Side-chain replacements in a minibinder against an Arthrobacter MarR family regulator

An arginine projects from one helix of the target, a MarR family DNA-binding transcriptional regulator from Arthrobacter, offering a charged tip for polar partners and a long stem for nonpolar ones. Beside it lie a valine and a run of strand leucines. The binder is a 75-residue minibinder with two helices. All structures and binding outcomes here come from prediction, and none is measured.

Target sequence: MPMGYWVRRLDASLQAQLDSTLARVHLSRRQWQVLDTLSAAPVTPAEIRDALRPFNAADGGGGQERDLAALVRRGLVLLLDDRLALTEAGSALRSEAAGLVEAARRELTAGIGADEYSIAVSVLERMSNNADRLASR

Starting binder sequence: MKPPEEMTEEELVEYDQAVGNRGLRQNQRVVERQERTAPPARRRRLRRFLRSAEEVHREENAAAEERLRELRRAR

Computed backbone of the complex, before any changes:
Amino acid sequence: MPMGYWVRRLDASLQAQLDSTLARVHLSRRQWQVLDTLSAAPVTPAEIRDALRPFNAADGGGGQERDLAALVRRGLVLLLDDRLALTEAGSALRSEAAGLVEAARRELTAGIGADEYSIAVSVLERMSNNADRLASR
Amino acid sequence: MKPPEEMTEEELVEYDQAVGNRGLRQNQRVVERQERTAPPARRRRLRRFLRSAEEVHREENAAAEERLRELRRAR
């Protein structure tokens, strides 16, 4: 099978697996991305919008305000001085979700050596860069 | 209190309502404190943010109350 078939199949499977994992802790992918981004530092709503850009095409771009409001209502996120920050509960839920996501990632790479994985990632990145250059011509 | 996986659907709905009430009150207090010293533009942004969260809260509470009525009628 050509590489494009495997890339599309793997991507769809990874997305479905992530959604299933996050559903166990009652998070959407967008909500997970917000919590994960905030785990590094408090950020502005504009910075959250940037972090959500990969997911915007899926819902037409209108969901950020509602996702943030839902996280605020659940007591996971606060607005402090124009920056969003995790509460203690938000940090705990983010850590739990991260553990489940990491466990699933380990299963994904079962039987695949670290060098083998590193090469695959490097190849995908280089081909993506090449494809981007070709598309910008 | 029971762990969530042992709760009935009615108990889960009530639990989610309690979590939402506490979360919204926490944000209301934090925003109100900030508004006292905020410039007008920041105050408007804080109010808009809080209003959006309050709107979602009202929608979720209304849905929860309807679900509770349905569950209680079915008993």

In the starting model, binder His57, Glu60 and Asn61 meet that arginine, target Arg73, while binder Asn27 and Phe49 rest against target Val72 and nearby leucines. Every replacement is in the binder and is made on the working design, the best so far, which is initially the starting sequence.

Design 1 combines N27G, R42M and R45S, and its predicted binding is, in a word, worse. Glycine removes the first-helix side chain that touches target Val72 and Leu78 and hydrogen-bonds to the Val77 backbone. The other replacements remove the charges that pair with target Asp82. No reliable pose emerges, and the individual effects cannot be separated.

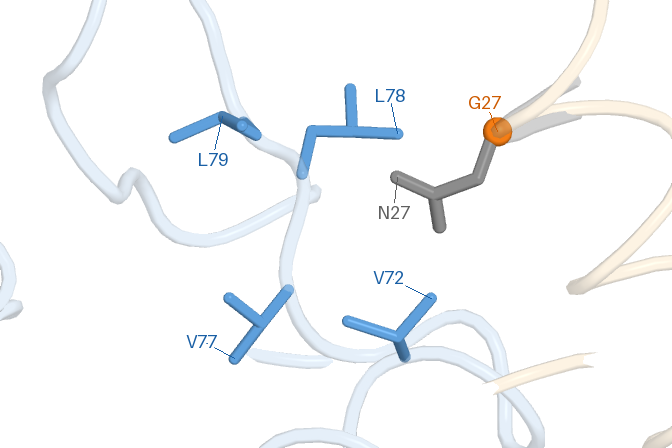
N27G overlaid on the earlier pose, with the old side chain gray, the new one orange and target Val72, Val77, Leu78 and Leu79 blue. Dashes in these pictures mark polar contacts in a single prediction; the discussion ignores those that don't recur across predictions.

Design 2, with G23D, Q34N and S52R, yields a looser predicted binder, again without a dependable pose. Aspartate may crowd the spot where binder Gly23 skirts target Val72, Arg73 and Gly75. Asparagine may be too short for the bonds binder Gln34 makes to the target strand region, and a bulky arginine displaces the serine bonded to target Glu65.

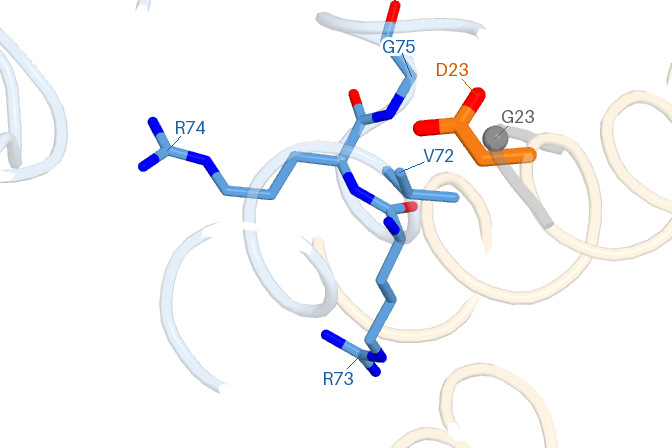
G23D overlaid on the earlier pose, near target Val72, Arg73, Arg74 and Gly75.

With E5S, N27V and E60F, design 3 is predicted to hold the target more firmly. Binder Phe60 lies against target Ala70 as well as Arg73, plausibly because a flat ring suits a methyl group and an arginine stem. Binder Val27 keeps the contact with target Val72 but gives up Leu78 and the backbone bond, while binder Ser5 only grazes the target. No single replacement can be credited, and all three enter the working design.

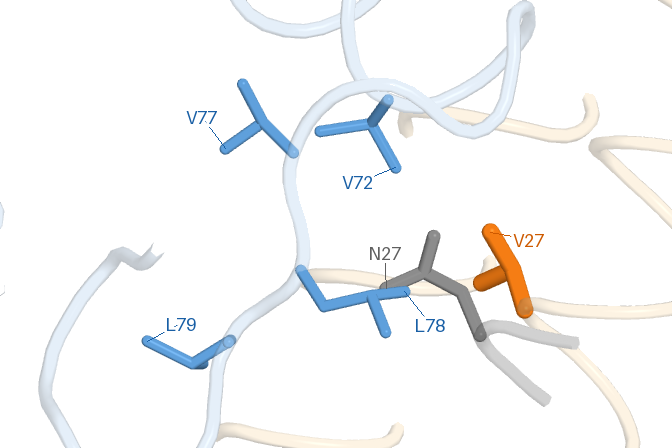
N27V beside target Val72, Val77, Leu78 and Leu79.

In design 4, P4I, Q26R and V27Q make the binder far superior to the working design in predicted binding. Binder Gln27 spans target Val72, Leu78 and Leu79 and hydrogen-bonds to the Leu79 backbone. Its length and amide tip appear well matched to a strand edge surrounded by nonpolar groups. Binder Arg26 settles against target Leu78 and Thr87, which glutamine hardly reached, whereas Ile4 has no stable partner here. The three are carried forward together.

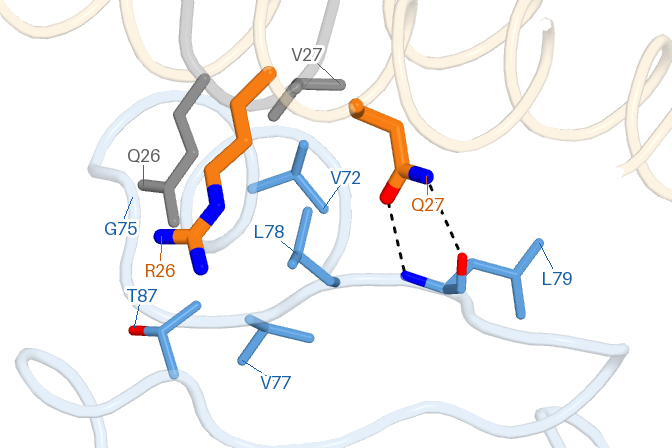
V27Q and Q26R with target Val72, Gly75, Val77, Leu78, Leu79 and Thr87.

Design 5 carries V19Q, R26F and N61Q, and the prediction is much worse. Binder position 19 loses its packing against target Arg74, Phe26 keeps target Leu78 but not Thr87, and Gln61 drops the hydrogen bond to target Arg73. These scattered losses may add up, even though binder Ile4 now reaches target Val25, Leu93 and Glu96.

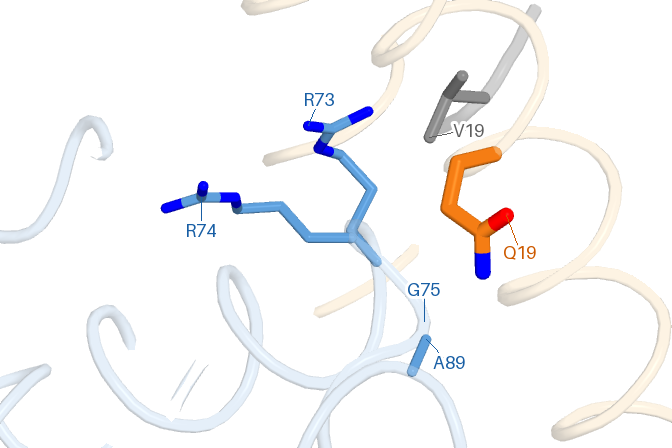
V19Q near target Arg73, Arg74, Gly75 and Ala89.

R45K, A53V and V56N, applied in design 6, yield a binder predicted to be about equivalent to the working design. Lysine does not maintain the salt bridge to target Asp82. On the second helix, binder Val53 fills out against target Ala69, Val72 and Arg73, while Asn56 trades target Arg66 and Ala69 for a hydrogen bond to Arg73. Gains and losses may cancel, and the replacements are not kept.

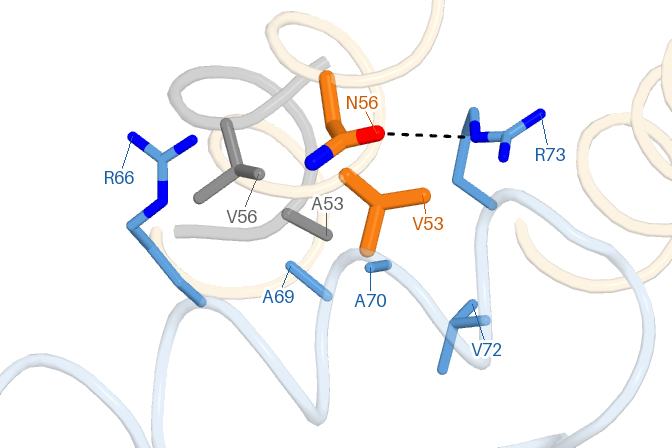
V56N and A53V facing target Arg66, Ala69, Ala70, Val72 and Arg73.

With F49P and E59Y, design 7 is expected to hold the target far less firmly. Binder Phe49 covers a nonpolar patch of target Leu68, Val72, Leu79 and Leu84, which proline is too small to fill, and proline may also disturb the helix. Tyrosine cannot reproduce the salt bridge from binder Glu59 to target Arg66. The model finds no convincing placement.

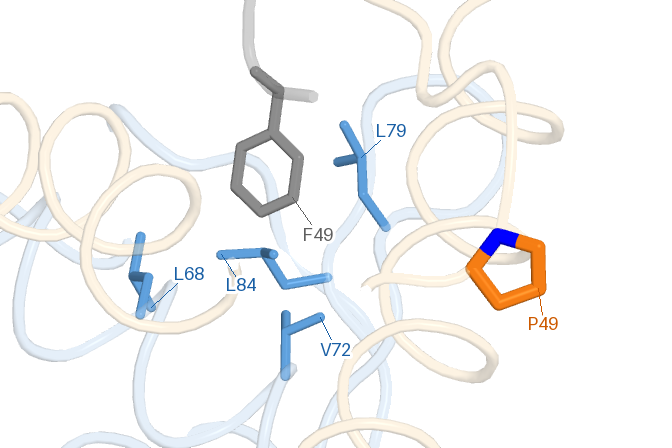
F49P overlaid on the earlier pose, with target Leu68, Val72, Leu79 and Leu84.

V19E, Q27W and V56N leave design 8 far inferior in predicted binding, with an uncertain pose. Tryptophan is probably too bulky for the place binder Gln27 occupies along the target strand, and glutamate puts a charge where valine rested on target Arg74. V56N was tolerated in design 6, so suspicion falls mainly on the other two.

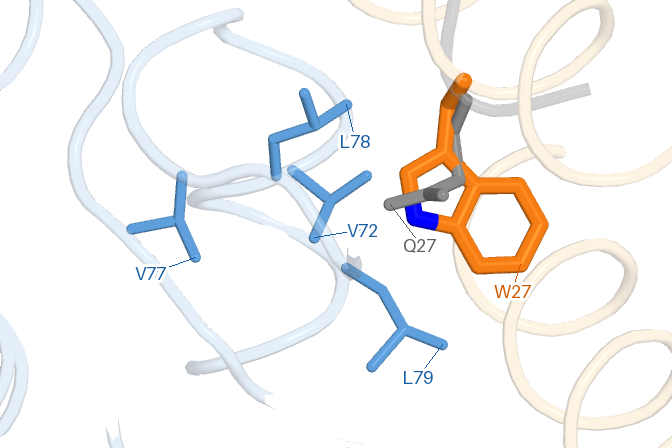
Q27W with target Val72, Val77, Leu78 and Leu79.

For F49M and S52H in design 9, the computed verdict is worse. Binder Met49 retains only target Leu79 from the patch that phenylalanine covered, suggesting that a flexible chain substitutes poorly for a broad ring. Binder His52 leans on target Glu65 and Ala69 but lacks the serine's hydrogen bond, and nearby Val56 loses target Arg66 and Ala69.

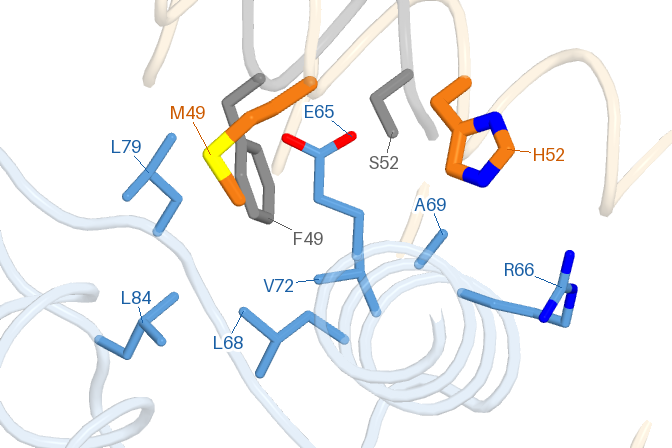
F49M and S52H with target Glu65, Arg66, Leu68, Ala69, Val72, Leu79 and Leu84.

Design 10, with Q27L, V30I and L46I, yields a much looser predicted binder that has no trustworthy pose. Leucine approaches glutamine in size but cannot hydrogen-bond to the backbone of target Leu79. The isoleucines reshape side chains that fitted against target Leu78, Leu79 and Leu80, and may share responsibility.

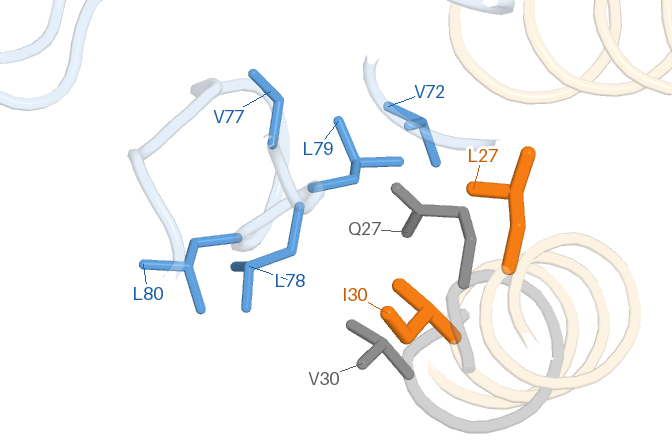
Q27L and V30I alongside target Val72, Val77, Leu78, Leu79 and Leu80.

With R48E and S52P, design 11 grips the target more firmly in the prediction. Binder Pro52 packs against target Glu65 in place of serine's hydrogen bond, and Glu48 merely brushes the same residue. Binder Ile4 engages target Val25, Leu93 and Glu96, but it also does so in designs that do not improve, so the contacts leave the gain largely unexplained. This becomes the working design.

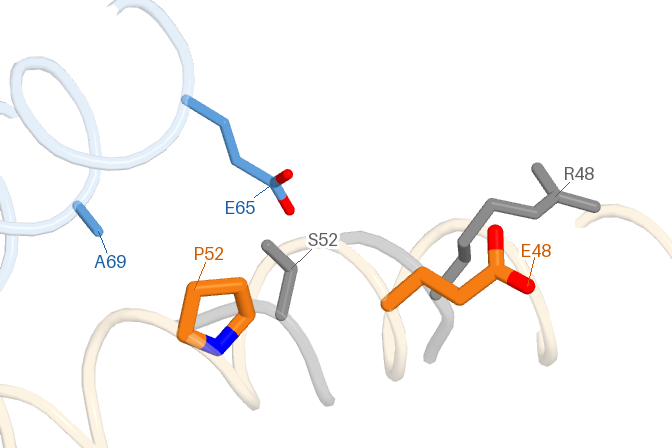
S52P and R48E near target Glu65 and Ala69.

V19D, Q27L and F60E place design 12 far below the working design in predicted binding. Leucine again removes the bond from binder position 27 to the target strand, and glutamate takes away the ring lying on target Arg73. Binder Val19 is only marginally in contact beforehand. No pose is well supported, as in design 10, which points toward the shared Q27L without isolating it.

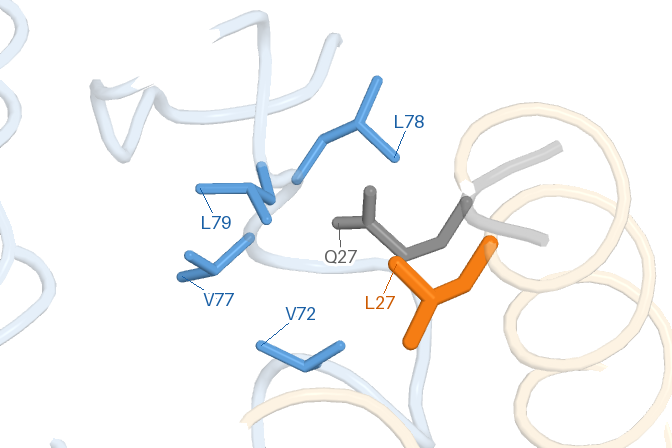
Q27L beside target Val72, Val77, Leu78 and Leu79.

Design 13 introduces R26Q, Q27T and V56A, and its modelled binding is much worse. Binder Thr27 hydrogen-bonds to the backbone of target Val72 and touches Leu78, but seems too short to reach Leu79. Binder Gln26 lets go of target Leu78, and Ala56 loses valine's packing on target Arg66 and Arg73. Shortening these side chains probably thins the interface along both helices.

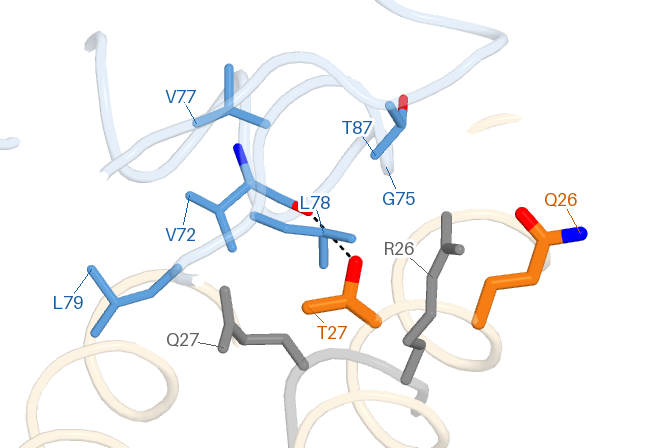
Q27T and R26Q with target Val72, Gly75, Val77, Leu78, Leu79 and Thr87.

Q17L and A53V give design 14 a predicted affinity close to that of the working design. Binder position 17 has no lasting target contact in either form. Binder Val53 adds target Ala69 and Arg73 to the Val72 contact of alanine, while neighboring Val56 shifts from Arg73 to Ala69, so packing may simply be redistributed. The working design is unchanged.

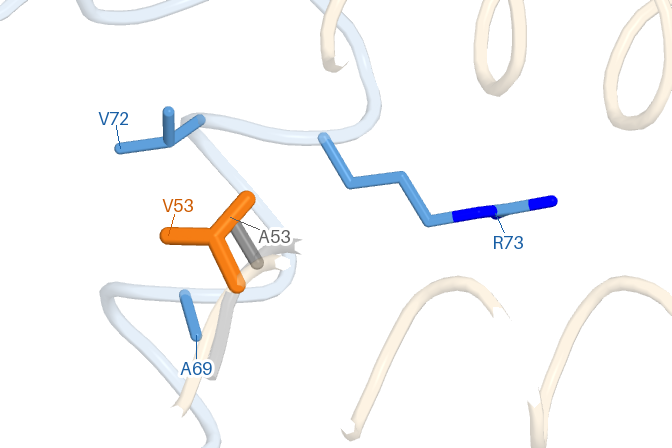
A53V facing target Ala69, Val72 and Arg73.

With N21D and A53V, design 15 is predicted to hold the target about as firmly. Binder position 21 stays clear of the target, and Val53 makes the same broader contact. Binder Ile4 disengages with no evident cost, suggesting that its contacts are dispensable here. Neither replacement is retained.

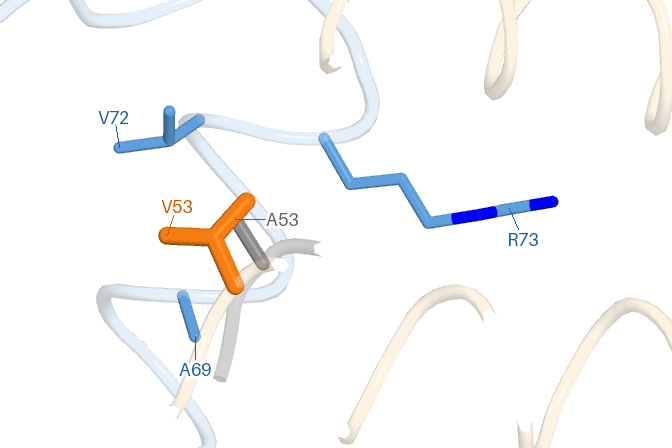
A53V with target Ala69, Val72 and Arg73.

V19S and A53V put design 16 on par with the working design in computed binding. Binder Ser19, like valine, only skims target Arg74 and Gly75, so a small polar residue seems acceptable there. Val53 again meets target Ala69, Val72 and Arg73, and the pair is set aside.

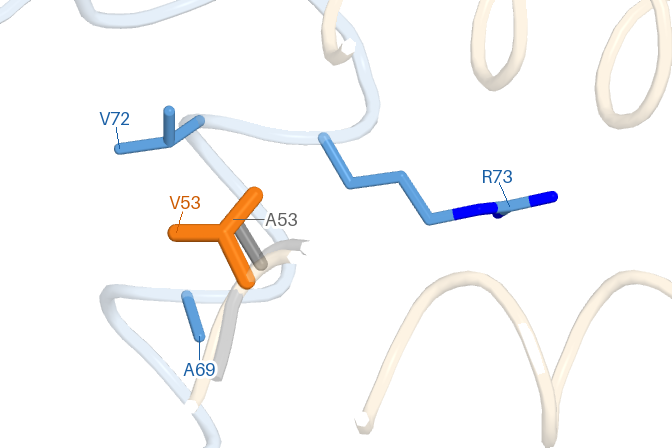
A53V against target Ala69, Val72 and Arg73.

Design 17, with V13L, A53V and E65R, is best summed up as neutral in the prediction. Binder positions 13 and 65 form no persistent target contacts before or after, and Val53 packs as it did previously. Its repeated neutrality suggests that this spot has room for valine but gains little from it. Nothing is carried forward.

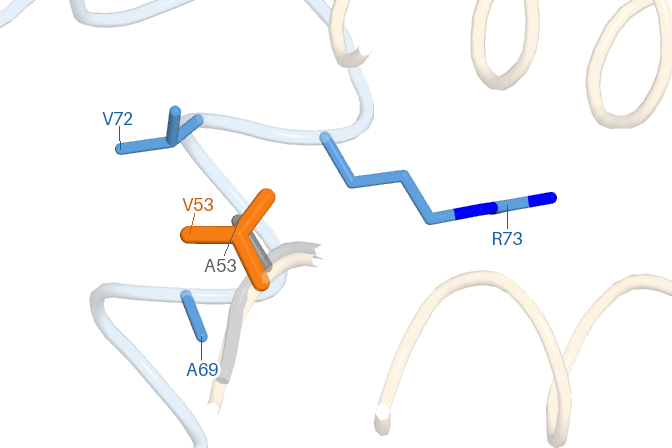
A53V next to target Ala69, Val72 and Arg73.

I4F, R42A and F60L in design 18 yield a looser predicted binder. Binder Phe4 fails to take up isoleucine's contacts with target Val25, Leu93 and Glu96, and adjacent Ser5 detaches too. Ala42 forfeits the salt bridge to target Asp82, although binder Arg45 forms one instead, and Leu60 still touches target Arg73. Release of the binder's N-terminal loop may contribute.

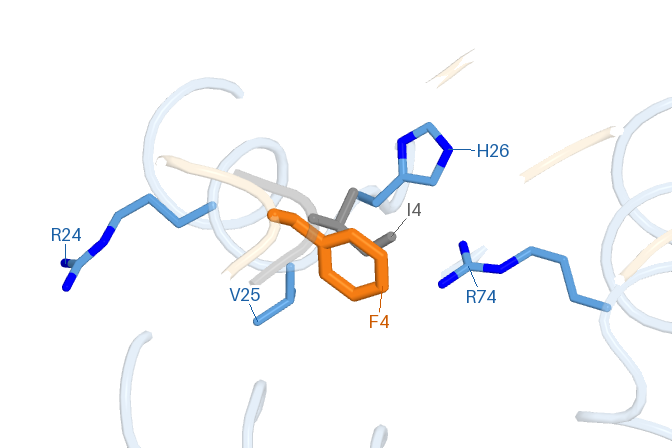
I4F, with the old binder overlaid on the new pose, near target Arg24, Val25, His26 and Arg74.

With S5H, V19S and R42E, design 19 is predicted to hold the target less firmly. Binder His5 loses serine's packing on target Arg24 and its hydrogen bonds to Glu96, and Ile4 comes away as well. Binder Glu42 replaces the salt bridge to target Asp82 with a like charge. Since V19S was tolerated in design 16, the other two replacements are the likelier causes.

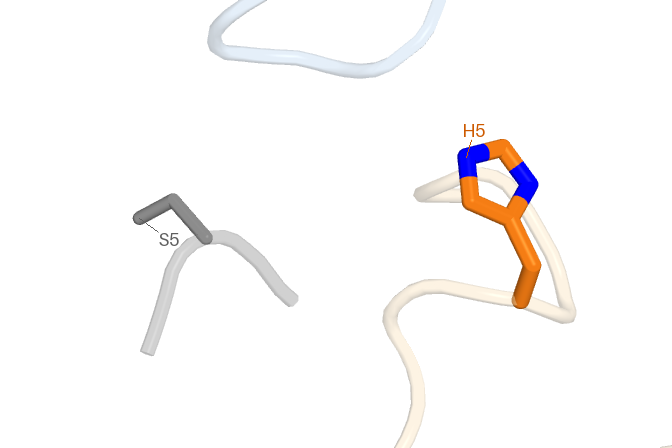
S5H, with the old binder overlaid on the new pose and no target residue close enough to be drawn.

The best design overall is design 11, which carries P4I, E5S, Q26R, N27Q, R48E, S52P and E60F. It has a confidently modelled interface and is predicted to bind far better than the starting binder.

Final binder sequence: MKPISEMTEEELVEYDQAVGNRGLRRQQRVVERQERTAPPARRRRLREFLRPAEEVHREFNAAAEERLRELRRAR

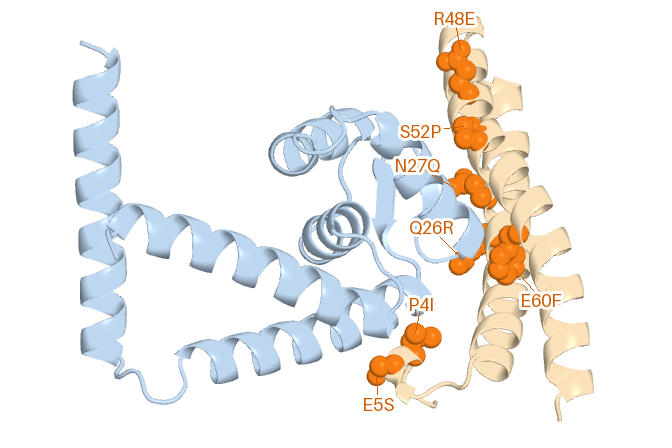
The whole final complex, with the target pale blue, the binder pale orange and side chains that differ from the start shown as orange spheres.

The predictions favor a binder that covers target Val72 and the strand leucines while also satisfying the strand's backbone. Glutamine at binder position 27 does both, and phenylalanine at 49 covers target Val72, Leu79 and Leu84. Binder Arg26, Val30 and Gln34 extend this surface along target Leu78, Leu80 and Asp81. Around target Arg73, the favored arrangement is packing from binder Val56, His57 and Phe60, with a salt bridge from Asp16. Complementary charges flank this core, binder Arg42 with target Asp82 and binder Glu59 with target Arg66. A compact residue at binder position 52 appears to suit target Glu65, and binder Ile4 and Ser5 provide a less constant attachment near target Val25 and Glu96.

The predictions disfavor designs that exchange binder Gln27 for leucine, tryptophan or threonine, remove the ring at 49, put a large residue at 52, or strip the positive charge from 42. Extra bulk at 53 and replacements away from the interface bring no predicted benefit. Because every design changes several residues at once, these preferences remain inferences about individual positions.